# A nanobody against ribosomal protein bL21

Our target is large ribosomal subunit protein bL21 from Bacteroidota.

Target sequence: MYVIVEIAGFQYKVYQDRFVYIPRLKQKEGENVTFNRVLLLERSGDVTIGTPFIKKIQVIGKVLSHIKSDKIIVFKKKRRKGYQIKQGHRQKLTKLKIISINME

Starting nanobody, numbered sequentially along the chain: QVQLQESGGGLVQAGGSLRLSCAASGSSFSFLFMGWYRQAPGKEREFVATIHQNGKIAYADSVKGRFTISRDNAKNTVYLQMNSLKPEDTAVYYCAVWALSDSILGLIYTYWGQGTQVTVSS

This is the structural model for those sequences.
């Protein structure tokens, strides 16, 4: 089972008990954060698609740490010809553990 | 690196039909789902339809029974067949794709087309 959830303006495919790296949140380490903007639920091959959001699903994440990336993470891709990805800056990230995906 | 090319918009009389297409090119991304949104003048962009790579479909209530979404995974192309068009369907229609990043755990990239105008005259 996984969901696609919107976090800090970006979408993530998440599973319970796994973590993702997201743009730095304001919550402290150990705090829980709830996300309600769920775009998609996959459960045992069955897919539910939001229009645009699925109601009554919430994702609870726990802030594990706040870090700076050692590599450039591109949250938006620039168009190929005539553009280059900006380099050289470490991005401020939050390591977020998905502790539950609740359905009512 | 994903480029979206929309086509098929135009002017049509009420009750008529149009077929939109949107081809995605340029990336090694796997497109998890593809869809259509629309924006009428002075209104916010609204959901129209999406189709998952496994074929599962969702429609906005306002278009159910009149619009049909489909996709060709081999061509990375999504289609919107619009039948029984109403003046209220007049909008710029935007193609959207959601691609799972190969390099960033869990991140979904969202790409939007430039839009194609659909005008339904009464």
């Amino acid at each position: 089972m996984y969901v696609i959830v919107e976090i800090a303006g970006f979408q993530y495919k998440v599973y319970q008990d796994r973590f993702v790296y997201i743009p730095r949140l304001k919550q402290k380490e150990g705090e829980n954060v709830t996300f309600n903007r769920v775009l998609l639920l996959e459960r045992s091959g069955d897919v539910t698609i939001g229009t645009p959001f699925i109601k009554k699903i919430q994702v609870i994440g726990k802030v594990l740490s706040h870090i700076k990336s050692d590599k450039i993470i591109v949250f938006k891709k620039k168009r190929r010809k005539g553009y280059q990805i900006k380099q050289g800056h470490r991005q401020k990230l939050t390591k977020l553990k998905i502790i539950s995906i609740n359905m009512e | 690196q994903v480029q979206l090319q929309e086509s098929g918009g135009g002017l049509v009389q009420a009750g008529g039909s149009l077929r939109l297409s949107c081809a995605a090119s340029g990336s090694s991304f796997s497109f998890l789902f593809m869809g259509w949104y629309r924006q009428a003048p002075g209104k916010e962009r609204e959901f129209v339809a999406t189709i998952h790579q496994n074929g599962k479909i969702a429609y906005a209530d306002s278009v159910k029974g009149r619009f049909t979404i489909s996709r060709d995974n081999a061509k990375n192309t999504v289609y919107l067949q619009m039948n029984s068009l109403k003046p209220e369907d007049t909008a710029v229609y935007y193609c959207a794709v959601w691609a799972l990043s190969d390099s960033i755990l869990g991140l979904i990239y969202t790409y939007w087309g430039q839009g194609t105008q659909v005008t339904v005259s009464s």

Every structure here is modeled, so take each effect on binding as a prediction rather than a measurement.

## The CDR loops and the target's strands

We begin with F29Y, H52M, A58F and I108H. In the binder, Phe29 has no steady contact, His52 touches target Val47, and Ala58 touches target Ile49. Ile108 lies against target Ile4, Gln11 and Tyr12, with a backbone hydrogen bond to Gln11. This variant behaves, in prediction, as a severely compromised binder. It cannot be placed reliably, so we cannot single out a cause.

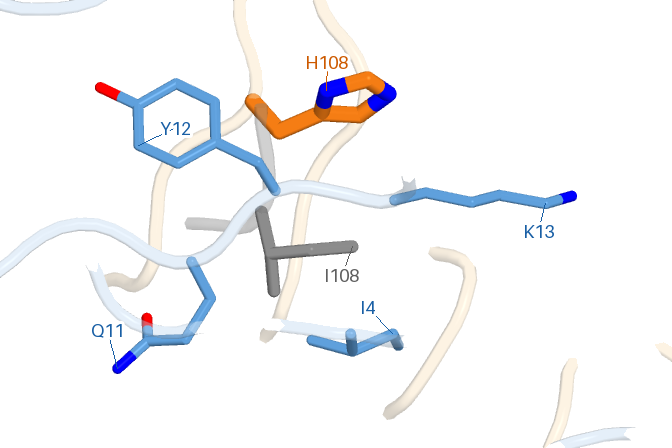
I108H beside target Ile4, Gln11, Tyr12 and Lys13, with the old side chain gray, the new one orange and the target's residues blue. These views use one predicted model apiece and draw its polar contacts as dashes; a bond that most other predictions lack is treated as absent in the text.

Next come F29S, G106R and L107F. The binder's Gly106 pairs its backbone with target Lys13, while Leu107 nestles against target Phe10, Tyr12 and Phe75. Predicted binding moves sharply downward from the current lead, our starting design. No dependable pose emerges; perhaps the larger side chains crowd this stretch of CDR3.

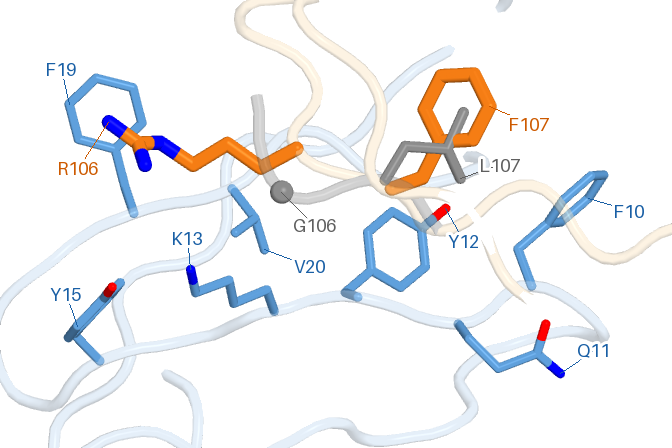
L107F and G106R near target Phe10, Tyr12, Lys13 and Val20.

Now take L32I and F33L in CDR1. Both original residues touch target Ile4, and Phe33 also reaches target Leu40. The pair is predicted to be favorable for binding, and this design becomes the current lead. Ile32 keeps its contact, while Leu33 trades target Ile4 for Ile49 and retains Leu40. A leucine may fit this aliphatic surface better than a ring, though the mutations arrive together.

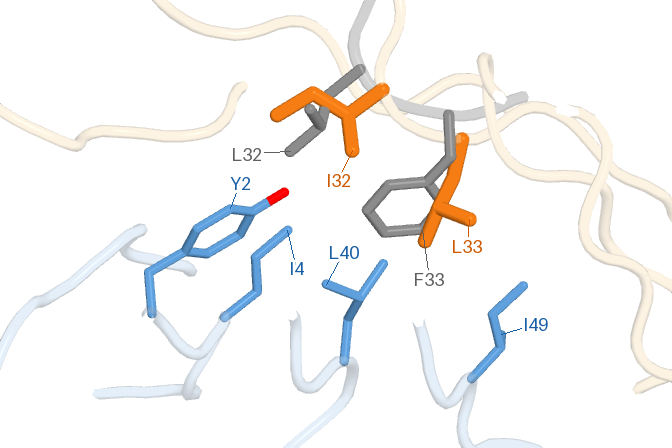
F33L and L32I with target Tyr2, Ile4, Leu40 and Ile49.

Q53E and Y59Q alter CDR2, where Gln53 has no lasting contact and Tyr59 only grazes target Thr51. They are worth a look because they leave predicted binding about where it was, so the lead stays. Neither new residue engages the target, suggesting that these positions are peripheral.

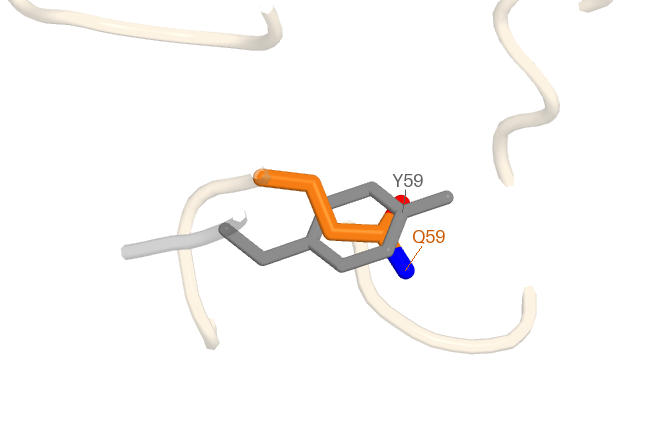
Y59Q, with no target residue near enough to draw.

With I32E, L33G and G106F, we change the CDR1 contacts with target Ile4, Leu40 and Ile49, and the glycine paired with target Lys13. The variant is expected to bind far less strongly than the current lead. Glu32 forms a salt bridge with target Lys13, and Phe106 keeps the backbone bond while touching target Lys13, Tyr15 and Val20. But Gly33 touches nothing steadily, and CDR3 loses target Val74 and Lys77. The additions apparently cannot offset the losses.

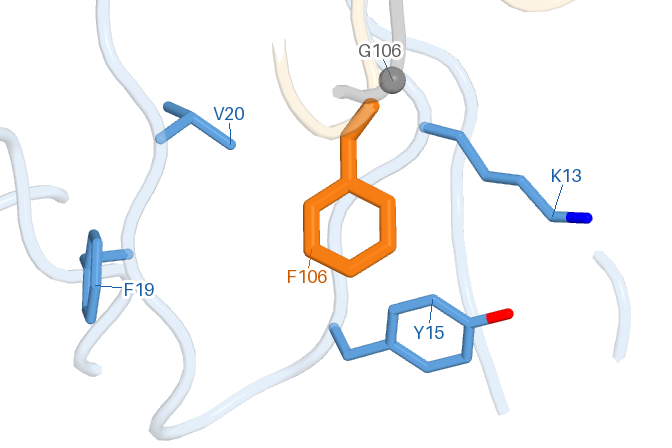
G106F beside target Lys13, Tyr15, Phe19 and Val20.

L105Y and Y111L replace the CDR3 residues resting on target Phe19 and Lys77, respectively. The computed verdict: binding is greatly worsened. Tyr105 adds target Tyr21, but Leu111 makes no steady contact, and the binder also loses Ile32's contact with target Ile4 and CDR3's with Ile73 and Phe75. That spread suggests a disturbed fit.

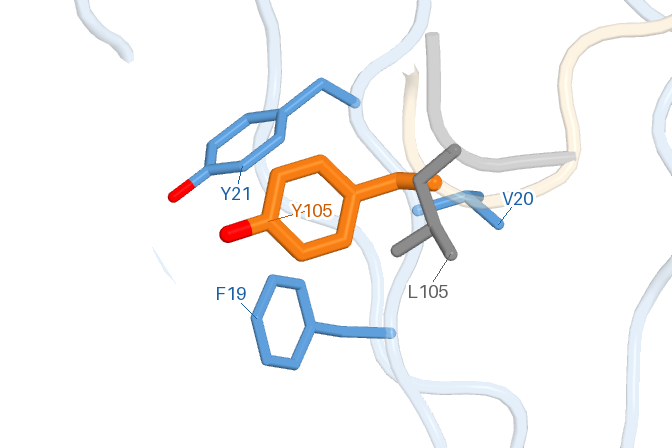
L105Y with target Phe19, Val20 and Tyr21.

## CDR2 and the far end of CDR3

Consider I32V, H52M and K56D. The binder's Ile32 touches target Ile4, His52 touches target Val47, and Lys56 lies along target Val47 and Ile49. The model treats this variant as a badly weakened binder and finds no convincing placement. Lysine's long carbon chain can cover hydrophobic residues as a short, charged aspartate cannot, which may contribute.

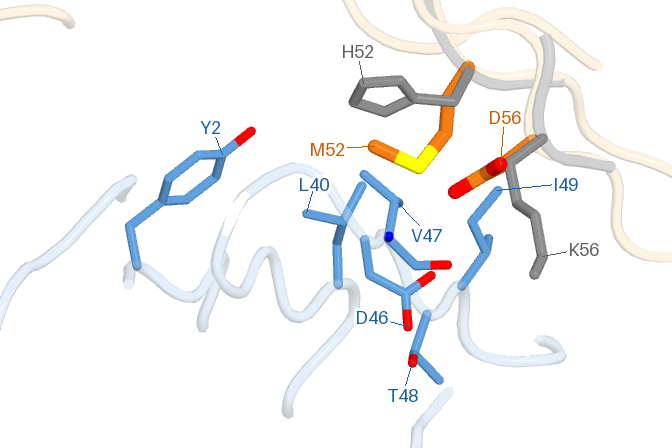
H52M and K56D laid onto the earlier design's pose, near target Val47 and Ile49.

Then we have N54F, L107V and T110Y. The binder's Asn54 brushes target Gly45 and Val47, Leu107 meets the target's aromatic cluster, and Thr110 hydrogen-bonds to target Gln11. Modeled binding falls far below the current lead, and the pose is uncertain. Valine may lack leucine's reach, but either new ring could also interfere.

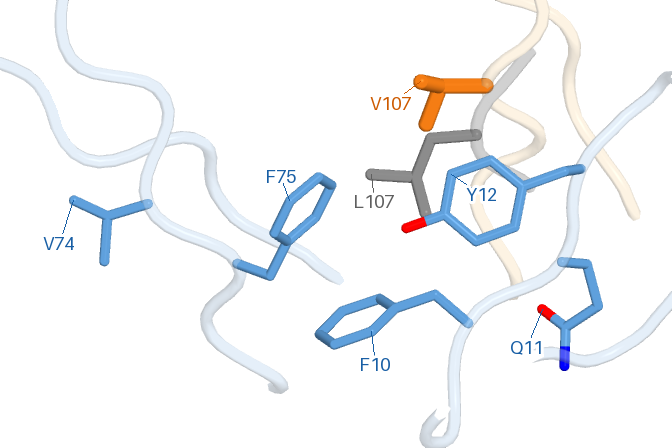
L107V near target Phe10, Tyr12 and Phe75.

W98F, L100P, Y109Q and T110I all sit in CDR3. Trp98 skims target Leu39, Leu100 touches target Lys13, and Thr110 bonds to target Gln11. Tyr109 hydrogen-bonds to target Val74's backbone and lies along Phe75, Lys76 and Lys77. The combination is computed to favor binding, and all four mutations enter the current lead.

Phe98 still skims target Leu39, and Ile110 now rests against target Gln11. The binder's Ile108 trades target Tyr12 for Lys13. Pro100 and Gln109 make no steady contact, and Tyr111 leaves target Lys77. Proline might stiffen the loop helpfully, but the contacts alone don't explain the gain.

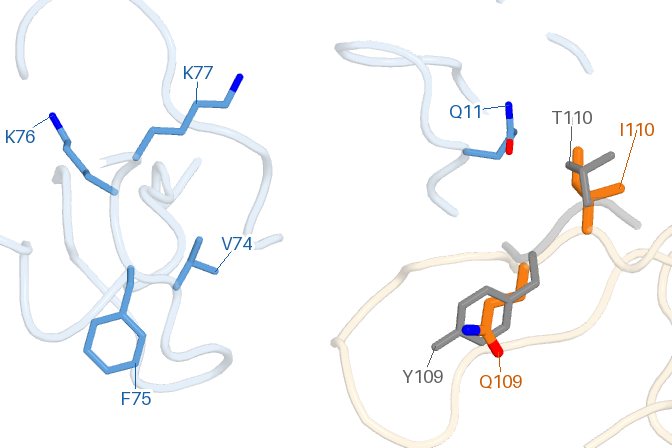
Y109Q and T110I with target Gln11, Val74, Phe75, Lys76 and Lys77.

## The loop against Phe10 through Lys13

Our next design carries H52Y, L105Y, L107W and I108S. In order, the old residues touch target Val47; Phe19; Phe10 and Tyr12; and Ile4, Gln11 and Lys13. The instructive result is a steep drop in predicted binding, with no trustworthy pose. Bulky rings may be hard to accommodate, and serine offers little of isoleucine's hydrophobic surface.

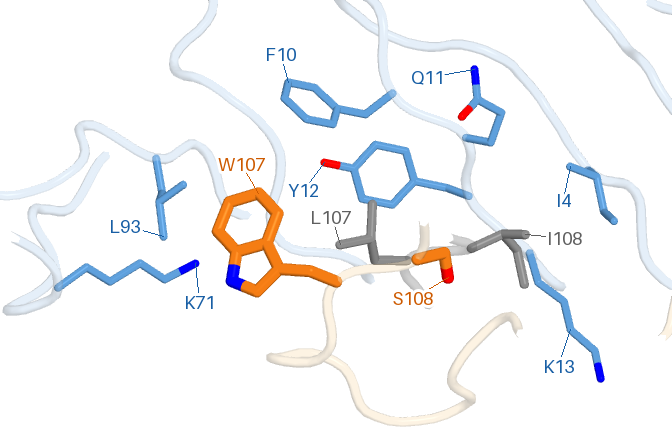
L107W and I108S laid onto the earlier design's pose, near target Ile4, Phe10, Gln11, Tyr12 and Lys13.

L33E and L107Y replace the binder leucines that touch target Leu40 and the Phe10–Tyr12 pair. This variant is predicted to bind much more weakly than the current lead. Its position is unresolved, but a charge beside target Leu40 would plausibly be costly, and tyrosine changes the shape at 107.

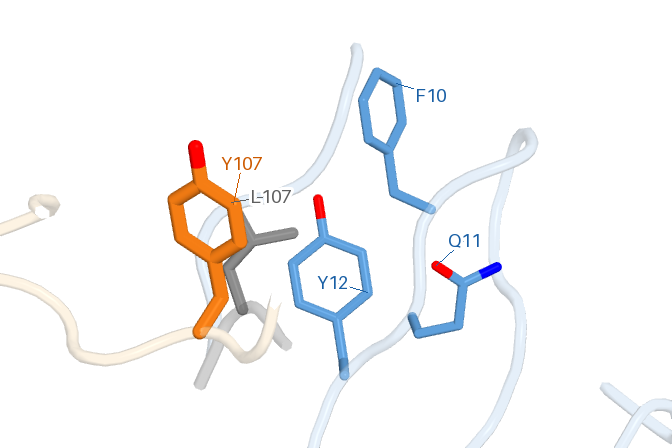
L107Y laid onto the earlier design's pose, beside target Phe10, Gln11 and Tyr12.

N54Q and L107I are chemically conservative. The binder's Asn54 grazes target Gly45 and Val47, and Leu107 spans target Phe10 and Tyr12. The predicted verdict: much worse binding. Gln54 grazes the same residues, but Ile107 keeps only target Tyr12, and the binder's Leu105 loses target Phe19. Shape therefore seems to matter at 107, since isoleucine is leucine's size but branches nearer the backbone.

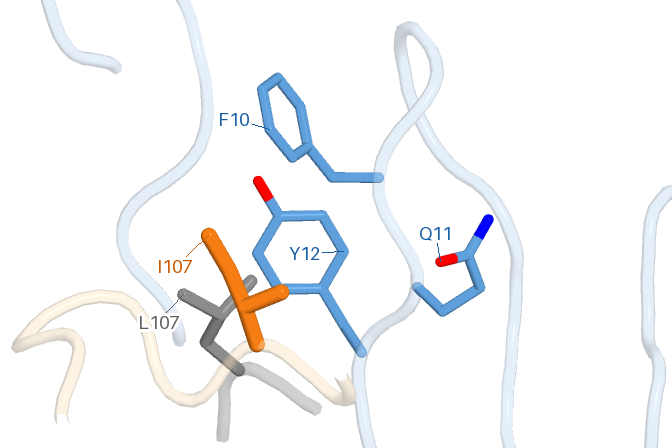
L107I with target Phe10, Gln11 and Tyr12.

H52M now appears with L105W, at the binder's contacts with target Val47 and Phe19. In the model, this is a seriously impaired binder. Met52 keeps its contact and Trp105 adds target Val20, but the pose shifts. The binder's Leu33 leaves target Leu40, and Phe47 and Thr50 replace Lys56 and Ala58 against target Ile49. The rearranged fit is presumably poorer.

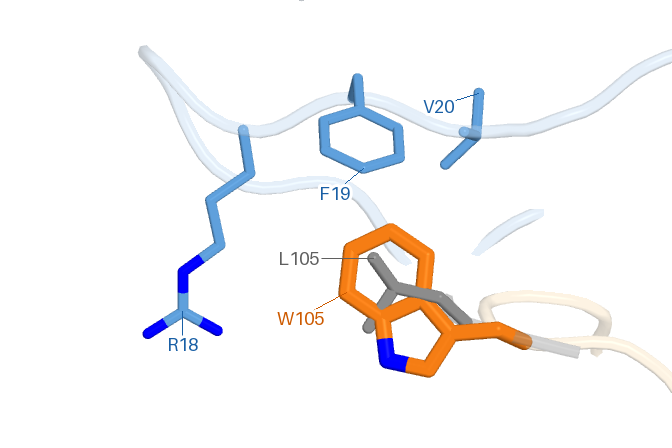
L105W beside target Arg18, Phe19 and Val20.

Now H52W, A58H, I104E and G106W. The binder's His52 and Ala58 touch target Val47 and Ile49, Ile104 brushes target Tyr21, and Gly106 pairs with target Lys13. Per the model, binding moves far downward from the current lead. With no reliable pose, we can only suspect too much added bulk.

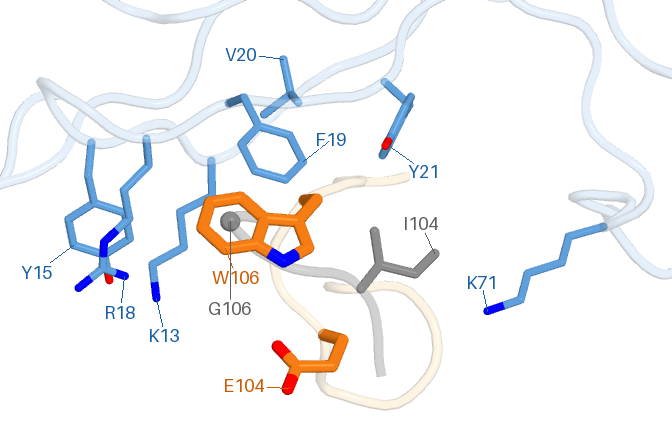
G106W and I104E near target Lys13, Tyr15, Phe19, Val20 and Tyr21.

L33F restores the starting phenylalanine where leucine touches target Leu40, and I108K replaces the isoleucine against target Ile4, Gln11 and Lys13. The pair is predicted to be strongly unfavorable, and docking is uncertain. Since the starting design accommodates Phe33, the likelier cause is Lys108, bringing a positive charge near target Ile4 and Lys13.

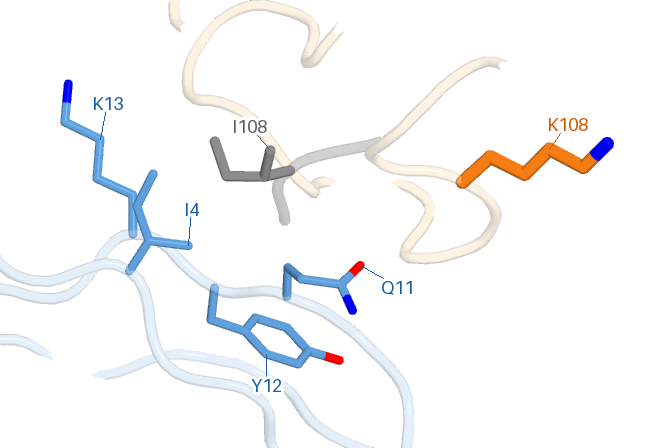
I108K laid onto the earlier design's pose, among target Ile4, Gln11, Tyr12 and Lys13.

## Around target Ile49 and Lys13

I57N and A58L change CDR2 neighbors: Ile57 skims target Ile49, and Ala58 sits against it. This design merits attention because it lowers predicted binding. Asn57 still skims, Leu58 adds target Thr51, and CDR2 gains hydrogen bonds to target Tyr2 and Gly45. Yet the binder's Phe47, Lys56 and Ile108 lose target Thr51, Ile49 and Ile4, respectively. The larger leucine may displace its neighbors.

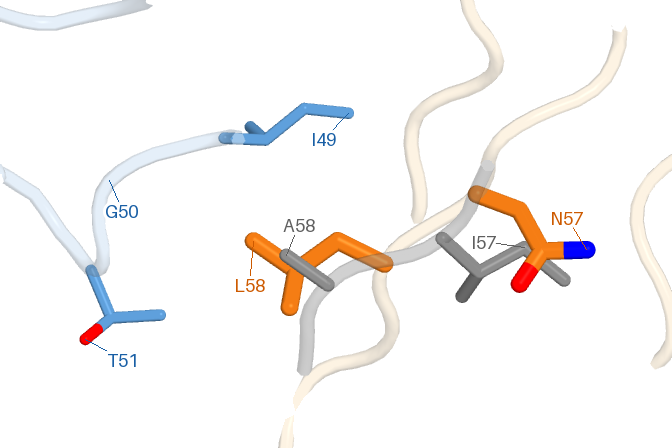
A58L and I57N with target Ile49, Gly50 and Thr51.

Take Y59E, F98Y, L105V and L107D. The binder's Tyr59 and Phe98 lightly touch target Thr51 and Leu39; Leu105 meets target Phe19, and Leu107 target Phe10 and Tyr12. The variant is expected to bind less strongly than the current lead. The light contacts persist, but Val105 moves to target Phe10, and Asp107 keeps Tyr12 while hydrogen-bonding to the target backbone at Gln11 and Lys13. The binder's Gly106 loses its bond, and Ile108 loses target Ile4 and Lys13. The loop seems to have slipped into a poorer alignment.

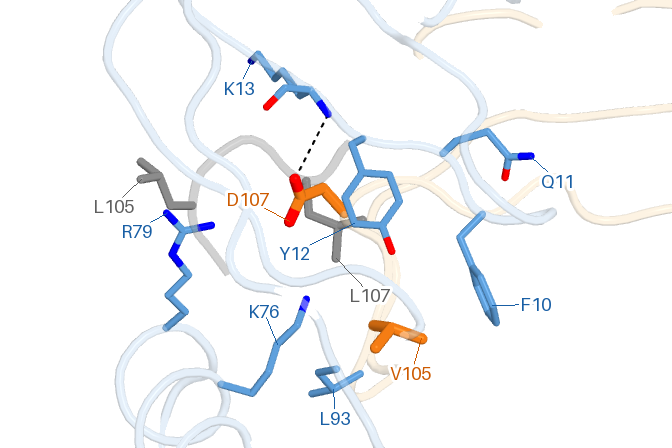
L107D and L105V near target Phe10, Gln11, Tyr12 and Lys13.

Next are T50M, Y59Q and G106N. The binder's Thr50 and Tyr59 just reach target Ile49 and Thr51, and Gly106 pairs with target Lys13. The computed verdict: binding is improved, making this the current lead. Met50 settles against target Ile49, plausibly because it is longer and more hydrophobic, while Gln59 stays peripheral. Asn106 keeps the backbone pairing, adds a hydrogen bond to target Lys13's backbone and touches target Val20. The binder's Phe98 closes on target Leu39, though Leu105 leaves target Phe19.

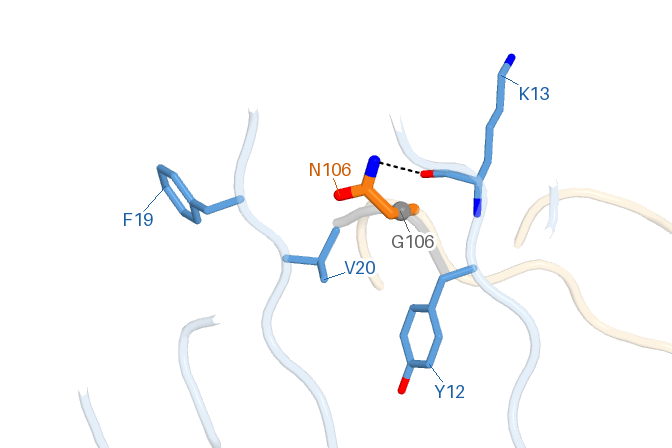
G106N with target Tyr12, Lys13, Phe19 and Val20.

I57T changes the residue skimming target Ile49, and N106G removes the side chain beside target Lys13 and Val20. The variant behaves as a predicted near-equivalent of the current lead, which stays. Thr57 still skims, and Gly106 keeps only the backbone pairing. Unless Thr57 compensates, asparagine's extra contacts add little, which points toward Met50 for the previous gain without proving it.

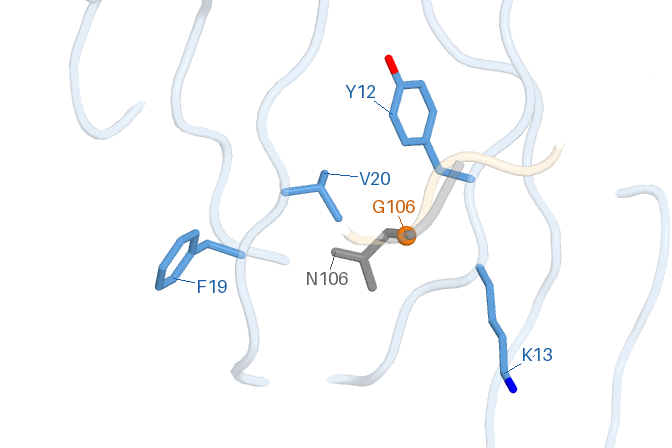
N106G with target Tyr12, Lys13, Phe19 and Val20.

## What this target asks of a binder

The best design carries L32I, F33L, T50M, Y59Q, W98F, L100P, G106N, Y109Q and T110I. It is predicted to bind far better than the start, with a confidently modeled interface.

Its sequence: QVQLQESGGGLVQAGGSLRLSCAASGSSFSFILMGWYRQAPGKEREFVAMIHQNGKIAQADSVKGRFTISRDNAKNTVYLQMNSLKPEDTAVYYCAVFAPSDSILNLIQIYWGQGTQVTVSS

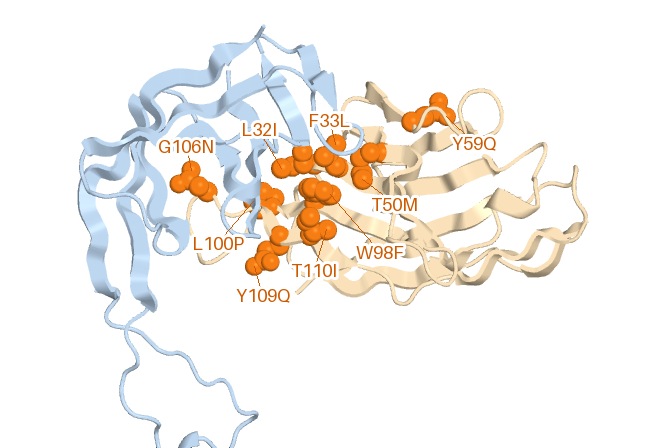
The final complex, with the target pale blue, the binder pale orange and the side chains that differ from the start as orange spheres.

The predictions favor a CDR3 that lies along the target's strand, with backbone bonds from binder position 106 to target Lys13 and from 108 to target Gln11. Glycine or asparagine suits 106. Keep Leu107 against target Phe10 and Tyr12, and Ile108 against target Ile4, Gln11 and Lys13: every design replacing either fares worse, though always alongside other mutations. Ile110 adds cover over target Gln11.

They also favor close hydrophobic contact nearby: binder Leu33 on target Leu40 and Ile49, Phe98 on target Leu39, and framework Phe47 on target Thr51 and Pro52. The binder's Met50, His52, Lys56 and small Ala58 enclose target Val47 and Ile49. Binder positions 53, 57 and 59 look more tolerant.

The predictions argue against large side chains at binder positions 58 and 106, aromatic rings at 105, replacing His52, and charges at 33, 107 or 108. Above all, they favor preserving the overall fit, because a new hydrogen bond or salt bridge can cost contacts elsewhere.